# Nanobody variants against ferrous iron transport protein A

The target is ferrous iron transport protein A from Planctomycetales.

Target sequence: MSDIENPDQYTLDRLPVGATARVRAVQGDDAIAIRLLEMGILEGESIELVGAAPLGDPLEFRVQGYHLSLRKTEARRVVVEPDA

Starting nanobody, numbered sequentially along the chain: QVQLQESGGGLVQAGGSLRLSCAASGRTSSIYLMGWFRKAPGKEREFVAAIILRKDSTYYADSVKGRFAFSRDNAKNTVYLQMNSLKPEDTAVYYCVAGEPIRGNSVYLLALKYWGQGTQVTVSS

Here is the predicted structure of the unmutated complex.
Amino acid sequence: MSDIENPDQYTLDRLPVGATARVRAVQGDDAIAIRLLEMGILEGESIELVGAAPLGDPLEFRVQGYHLSLRKTEARRVVVEPDA
Amino acid sequence: QVQLQESGGGLVQAGGSLRLSCAASGRTSSIYLMGWFRKAPGKEREFVAAIILRKDSTYYADSVKGRFAFSRDNAKNTVYLQMNSLKPEDTAVYYCVAGEPIRGNSVYLLALKYWGQGTQVTVSS
């Protein structure tokens, strides 16, 4: 079989409700990526998915003791390592 | 691989100015972002300013817009943060940061891999 299969990066939009993860990086080099860093989404920070809107988007997270909402397209920018 | 050296911190009265410097050395060709974060006692690390080097795009936290100005000297791999109209709330340890891209991928990854040791800025009222 092909050796070119891309393993999925585990991104913040894939986190189950109630789960926590550790931020590894933010993807991109544009204003959206910088805005995510500004919100405290930094390598090594813990982040929890606390809920989602009724249609599943946007998602609500807790980071650094406060809540923030991200659309799934924004959350896909955040590469994470889920907690055990 | 990359070392960051901050300088320019100190004690200043409210309304005053300071200029921070951060020199990058080592394998600096891989750096695509440089910037500043700060940490005050009892608070989380706070983004201050950053530049995307390849795009020459500068970004500021809302709390410092209009007061702080980011600049760089590409020949020296050095960035500066001119801090004007300083307030006691600006008191913090200021850290220079640098990020490098994901190699071999068309997507840049903003991983703030390199952090300086920090320089203290204290603003008295």

All structures and binding effects here are model predictions, and none is an experimental finding.

## The binder's CDR2 and CDR3

The first variant is Lys55Arg + Leu112His. Predicted verdict: a loss against the starting design. The binder keeps a positive charge in CDR2 and gains a polar ring in CDR3. Neither design is placed reliably on the target, so contacts cannot explain the difference. The starting design remains the reference, the design to beat.

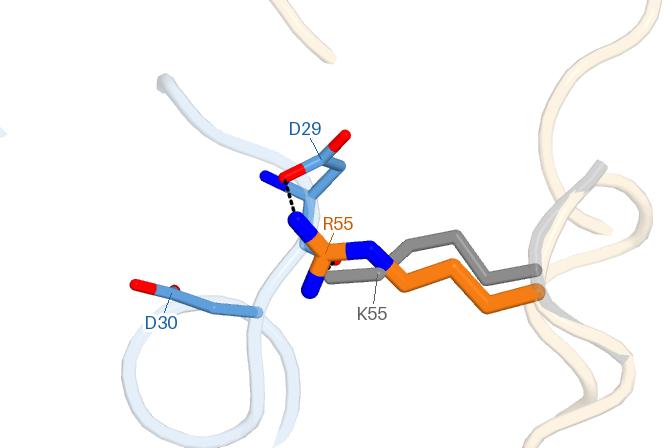
Lys55Arg with target Asp29 and Asp30; in close-ups the old side chain is gray, the new one orange and target residues blue. In every panel, a dashed line is a polar contact in that particular model; a bond that most other predictions lack is treated as absent in the text.

Under Pro101Ala + Val107Ile, predicted affinity moves upward. The binder now has a definite placement, with its Ile107 against target Gln27 and its Ala101 making no consistent contact. Isoleucine offers more nonpolar surface than valine, and removing proline may let CDR3 relax, but the two effects cannot be separated. This variant becomes the reference.

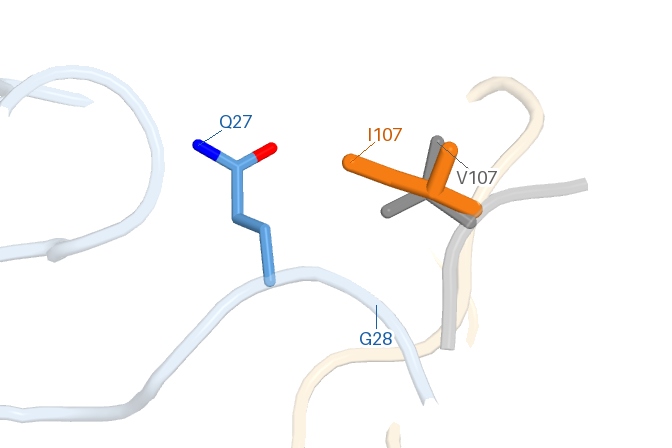
Val107Ile with target Gln27 and Gly28.

With Ile52Lys + Leu109Asn, binding is expected to fall far below the reference. Binder Ile52, in CDR2, had rested on Ile34 of a target helix, and binder Leu109 on Gln27 of a target strand. The variant loses its reliable placement, plausibly because charged and polar groups replace two nonpolar contacts. Both substitutions are dropped.

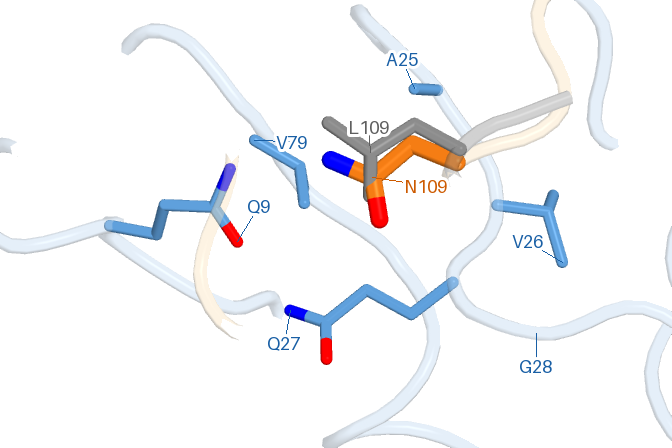
Leu109Asn with target Gln9, Ala25, Val26, Gln27, Gly28 and Val79.

For Ile52Gln + Leu109Thr, the model expects binding to fall sharply. The placement again becomes uncertain, although both new side chains are uncharged. The lysine's charge is therefore unlikely to be the whole explanation, and at least one of these binder positions probably needs a hydrophobic residue. The reference stands.

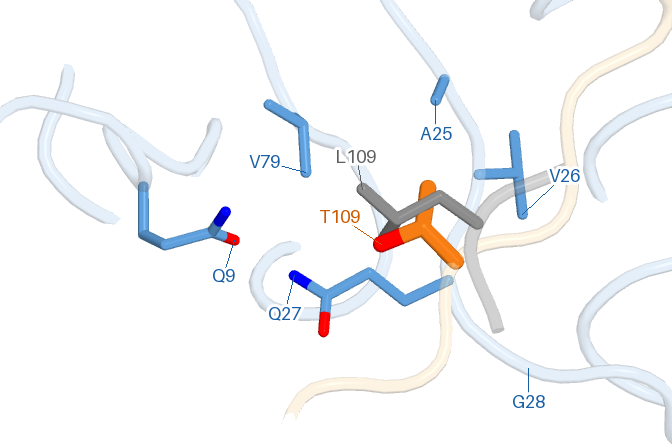
Leu109Thr with target Gln9, Ala25, Val26, Gln27, Gly28 and Val79.

## CDR3 along the target's strand and neighboring loops

The model estimates that Tyr108Ile + Leu112Ile boosts binding greatly. Binder Ile108 keeps the tyrosine's backbone hydrogen bond to target Gly28 and adds packing against Gly28 and Asp29. Binder Leu112 only grazed target Leu42 and Glu43, whereas Ile112 settles against target Leu37. Binder Tyr59 also reaches target Asp30. The β-branched side chains may fit this surface more closely, and both enter the reference.

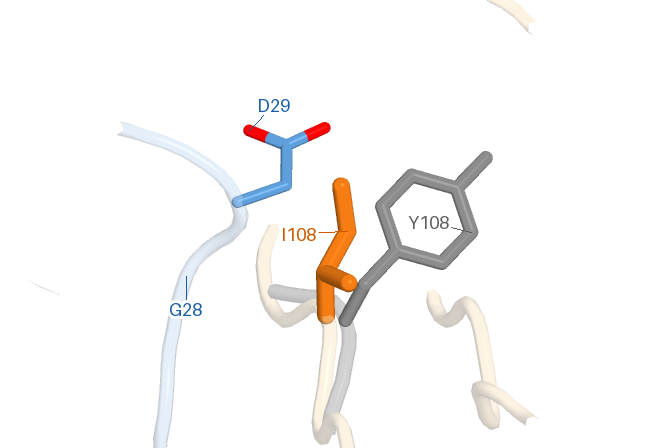
Tyr108Ile with target Gly28 and Asp29.

Bearing Ser57Thr + Gly104Val, the binder is predicted to bind more strongly. Binder position 57, in CDR2, has no lasting target contact with either residue. Binder Val104 brushes target Asn6 and Gln9, where glycine made no regular contact, while binder Tyr59 leaves Asp30. These small changes do not clearly explain the gain, though valine might stiffen CDR3. Both substitutions are carried forward.

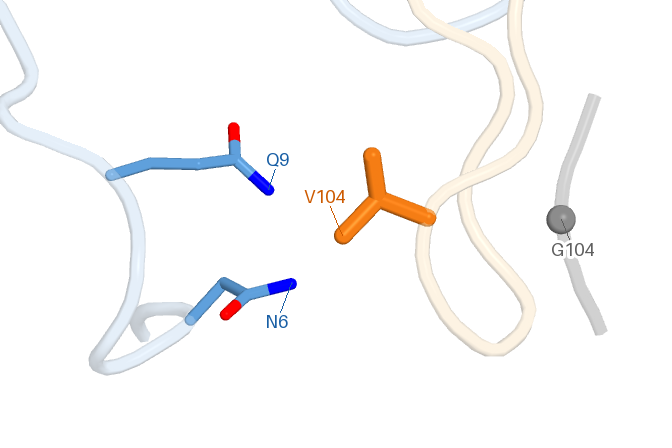
Gly104Val with target Asn6 and Gln9.

Next is Leu109Ile + Leu110Phe. Predicted verdict: a loss. Binder Leu109 spans target Gln9 and Gln27, but isoleucine retains only Gln27. Binder Phe110 preserves the backbone hydrogen bond to target Val26 and adds packing on Val26, Gly28, Ala33 and Leu37. Those additions do not make the pair favorable: either leucine's reach at 109 matters, or the ring fits poorly, or both. Neither substitution is kept.

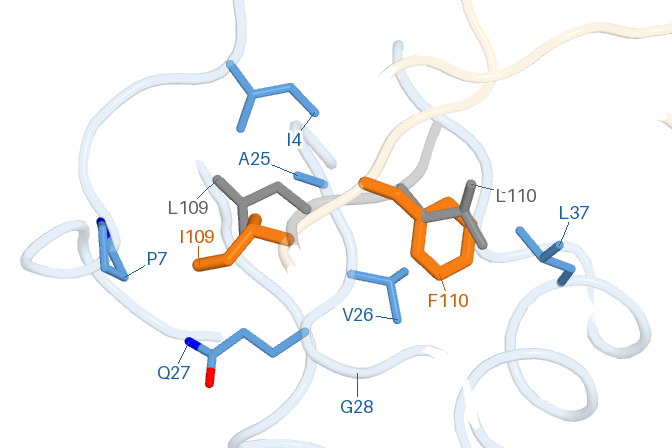
Leu109Ile + Leu110Phe with target Ile4, Pro7, Ala25, Val26, Gln27, Gly28 and Leu37.

## The target's helix face and strand edge

Under Tyr59Phe + Ala111Gln, computed affinity moves steeply downward. Binder Phe59 keeps tyrosine's contacts with target Ala31 and Ile34 and adds Asp30. Binder Gln111 still lies against target Ala25 and Glu43, and forms hydrogen bonds to Glu43 and the Arg24 backbone. Elsewhere, binder Leu110 gains target Gly28 and Asp29, but binder Ile52 loses its contact with Asp29, and binder Lys55 its hydrogen bond to the Asp29 backbone. The larger residue at 111 may displace the binder enough to loosen CDR2. The reference is unchanged.

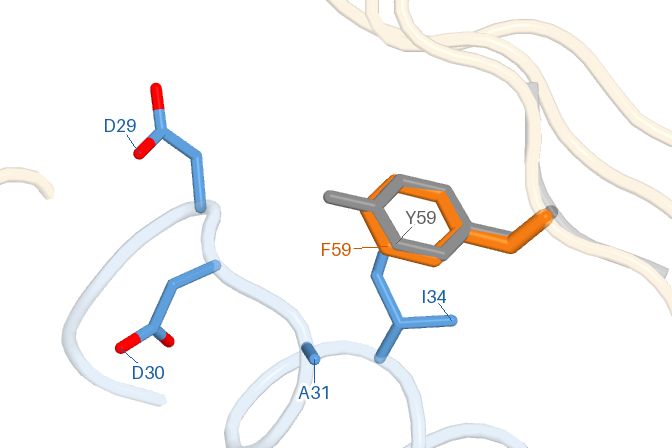
Tyr59Phe with target Asp29, Asp30, Ala31 and Ile34.

With Tyr32Ile + Leu110Val, binding is expected to decrease greatly. Binder Tyr32, in CDR1, both lies against target Asp29 and hydrogen-bonds to it, while isoleucine has no hydroxyl and hardly reaches it. Binder Val110 retains the backbone bond to target Val26. A new salt bridge from binder Arg54 to Asp29, and contacts from binder Leu109 to target Ala25 and Val79, do not compensate. Losing the tyrosine is a plausible cause, and the variant is set aside.

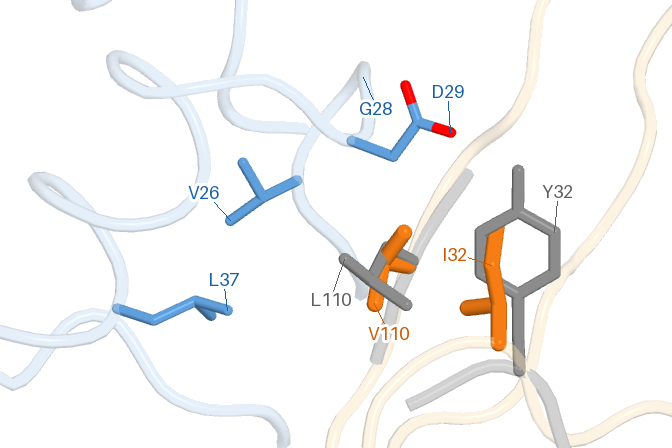
Tyr32Ile + Leu110Val with target Val26, Gly28, Asp29 and Leu37.

For Leu33Glu + Leu110Ile, the model expects a large fall in binding. Binder Leu33 lightly touches target Ile34 and Leu37, and binder Leu110 bonds to the Val26 backbone, but the variant has no dependable placement. A carboxylate beside that hydrophobic helix face is probably costly, and isoleucine's different branching may contribute. Both are discarded.

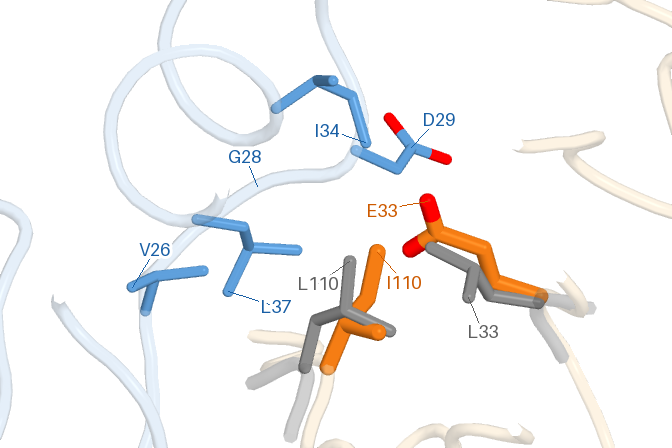
Leu33Glu + Leu110Ile laid onto the earlier design's pose, with target Val26, Gly28, Asp29, Ile34 and Leu37.

## The target's N-terminus and the surface around Asp29

The model estimates that Thr58Ile + Ser106Gly improves binding. Binder position 58 makes no steady contact before or after, and Gly106 just brushes target Asp3, where serine had no regular partner. The main changes lie elsewhere: binder Tyr32 and Arg103 now meet target Met1, and Arg103 also meets Asp3. Glycine may let CDR3 bend toward the target's N-terminus, although its effect is not isolated. This variant becomes the reference.

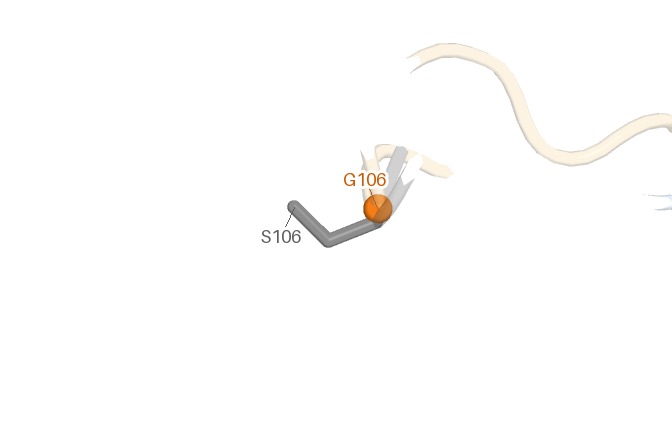
Ser106Gly, with no target residue close enough to be drawn.

Bearing Ile52Val + Leu110Phe, the binder is predicted to bind far less strongly. Binder Val52 contacts target Asp29 as isoleucine did, and binder Phe110 keeps the Val26 backbone bond while adding target Gly28 and Leu37. Binder Lys113 gains a salt bridge to target Glu43. However, binder Tyr32 and Arg103 leave Met1, and Lys55 loses its bond to the Asp29 backbone. The ring or the shorter valine may shift the binder's seating. Neither is retained.

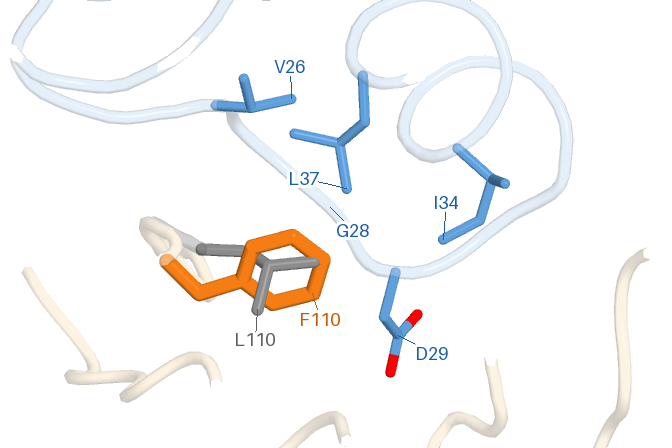
Leu110Phe with target Val26, Gly28, Asp29, Ile34 and Leu37.

Next is Asn105Arg + Leu110Asp. Predicted verdict: a large loss. Binder Asn105 hydrogen-bonds to the backbones of target Ile4 and Asn6, and binder Leu110 to that of Val26. The variant cannot be placed with confidence. Aspartate would bring a charge near target Val26 and Leu37, and arginine may not reproduce asparagine's short-range bonding. The reference stays.

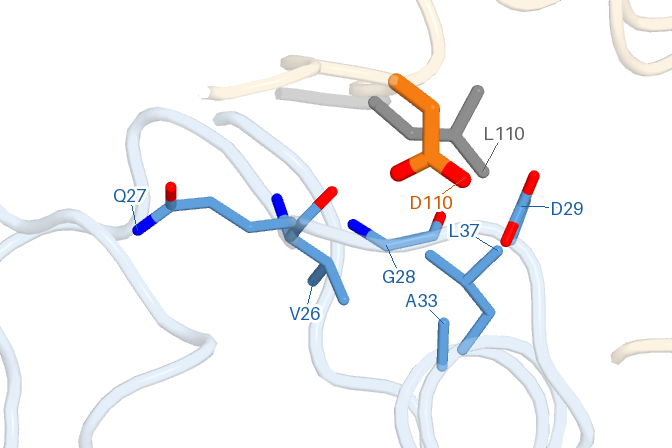
Leu110Asp with target Val26, Gln27, Gly28, Asp29, Ala33 and Leu37.

Under Tyr32Met + Ile52Tyr, predicted affinity moves far downward. Binder Met32 gives up the tyrosine's contacts with target Met1 and Asp29. Binder Tyr52 keeps isoleucine's contact with Asp29, adds a hydrogen bond to it and reaches target Ile34. Binder Arg54 also pairs with Asp29, and Leu110 meets target Leu37. Yet binder Phe47, Lys55 and Tyr59 lose packing on target Ile34, Asp29 and Ala31, respectively. Moving the tyrosine to CDR2 apparently cannot replace it in CDR1, and the variant is dropped.

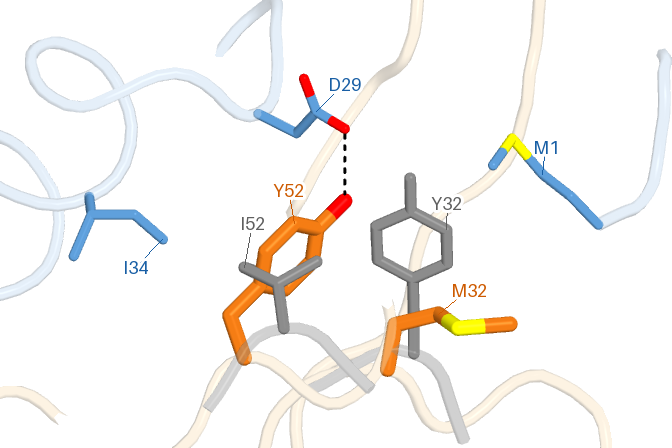
Tyr32Met + Ile52Tyr with target Met1, Asp29 and Ile34.

With Tyr59Ile + Ile107Glu, binding is expected to decrease markedly. Binder Ile59 keeps target Ile34 but loses Ala31, and binder Glu107 only skims target Gln27, which isoleucine covered. Binder Leu110 gains target Leu37, while binder Phe47 leaves Ile34 and Ile108 leaves Met1. Both substitutions reduce packing, and the glutamate may also be unwelcome on this acidic target. The reference holds.

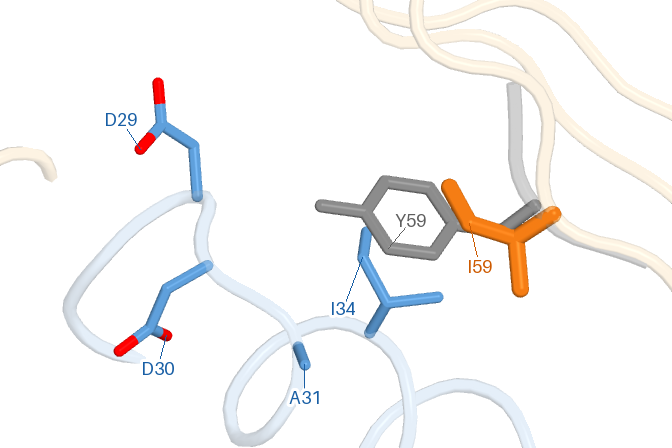
Tyr59Ile with target Asp29, Asp30, Ala31 and Ile34.

For Asn105Gly + Ile108Ala, the model expects binding to fall steeply. Binder Gly105 loses the hydrogen bonds to target Ile4 and Asn6. Binder Ala108 keeps its backbone bond to target Gly28 but no longer packs against Gly28 or Met1. Binder Tyr32 and Arg103 also release Met1, and Arg103 releases Asp3. The smaller residues seem to undo the hold on the N-terminus, and neither is kept.

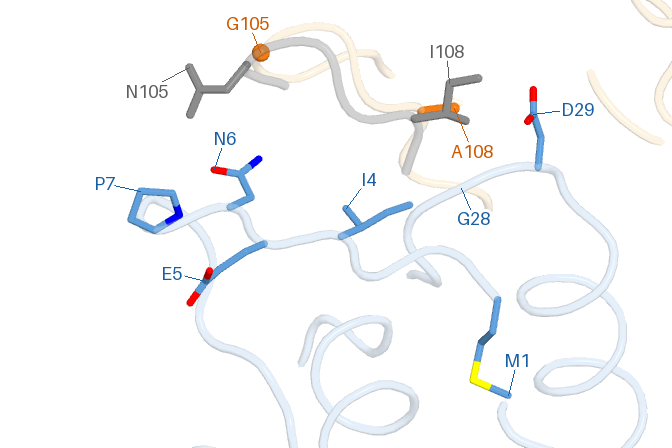
Asn105Gly + Ile108Ala with target Met1, Ile4, Glu5, Asn6, Pro7, Gly28 and Asp29.

The model estimates that Tyr32Val + Ile112Val greatly diminishes binding. Binder Val112 sits more firmly against target Leu37 and Leu42, which Ile112 only grazes in the current reference. Binder Val32, however, loses target Met1 and Asp29, while binder Lys55 loses its packing and backbone bond with Asp29 and Arg103 leaves Met1. As in the other variants at 32, the missing tyrosine is a likely cause. Both substitutions are dropped.

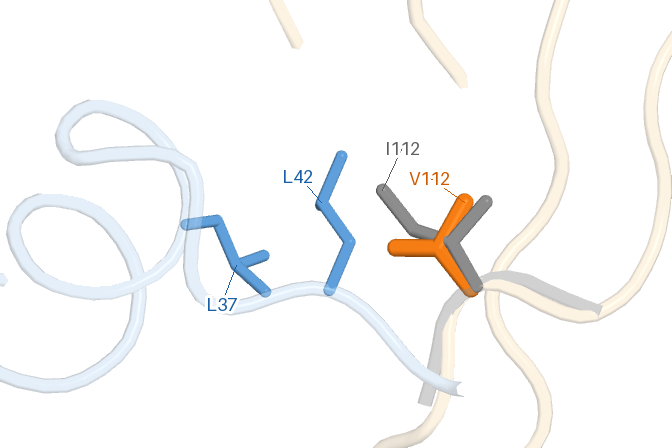
Ile112Val with target Leu37 and Leu42.

## What the target wants from a binder

The best design overall carries Ser57Thr + Thr58Ile + Pro101Ala + Gly104Val + Ser106Gly + Val107Ile + Tyr108Ile + Leu112Ile. It is predicted to bind far better than the starting nanobody, with a confidently modelled interface.

Final sequence: QVQLQESGGGLVQAGGSLRLSCAASGRTSSIYLMGWFRKAPGKEREFVAAIILRKDTIYYADSVKGRFAFSRDNAKNTVYLQMNSLKPEDTAVYYCVAGEAIRVNGIILLAIKYWGQGTQVTVSS

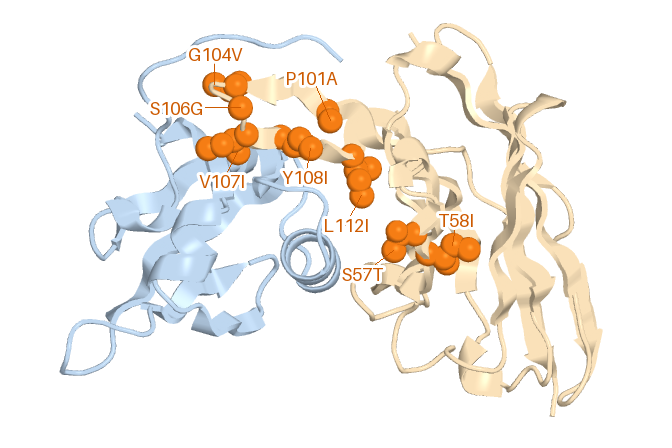
The final complex, with the target pale blue, the binder pale orange and side chains that differ from the start as orange spheres.

The predictions favor a CDR3 that pairs with the target's backbone: binder Arg103 with target Ser2 and Ile4, Asn105 with Ile4 and Asn6, Ile108 with Gly28, and Leu110 with Val26. Its side chains are best kept aliphatic along the strand, with isoleucine at 107, 108 and 112, leucine at 109 and 110, and a small alanine at 111. Valine at 104 and glycine at 106 accompany predicted gains.

Target Asp29 is best served by binder Tyr32's hydrogen bond, Lys55's salt bridge and Ile52's packing. The target helix favors aromatic cover, with binder Tyr59 on Ala31 and Ile34, and Phe47 on Ile34 and Glu38. Framework residues, never varied here, complete the interface: binder Phe37 and Trp115 meet target Leu42, binder Glu44 meets target Tyr66, and binder Arg45 pairs with target Glu45.

The predictions disfavor replacing binder Tyr32, Ile52, Tyr59, Asn105, Leu109 or Leu110, and placing acidic residues at 33, 107 or 110. Because substitutions always come in pairs, each single-position preference is an inference. Extra local contacts are a poor guide, and the favored designs keep the contacts with target Asp29 and the N-terminus intact together.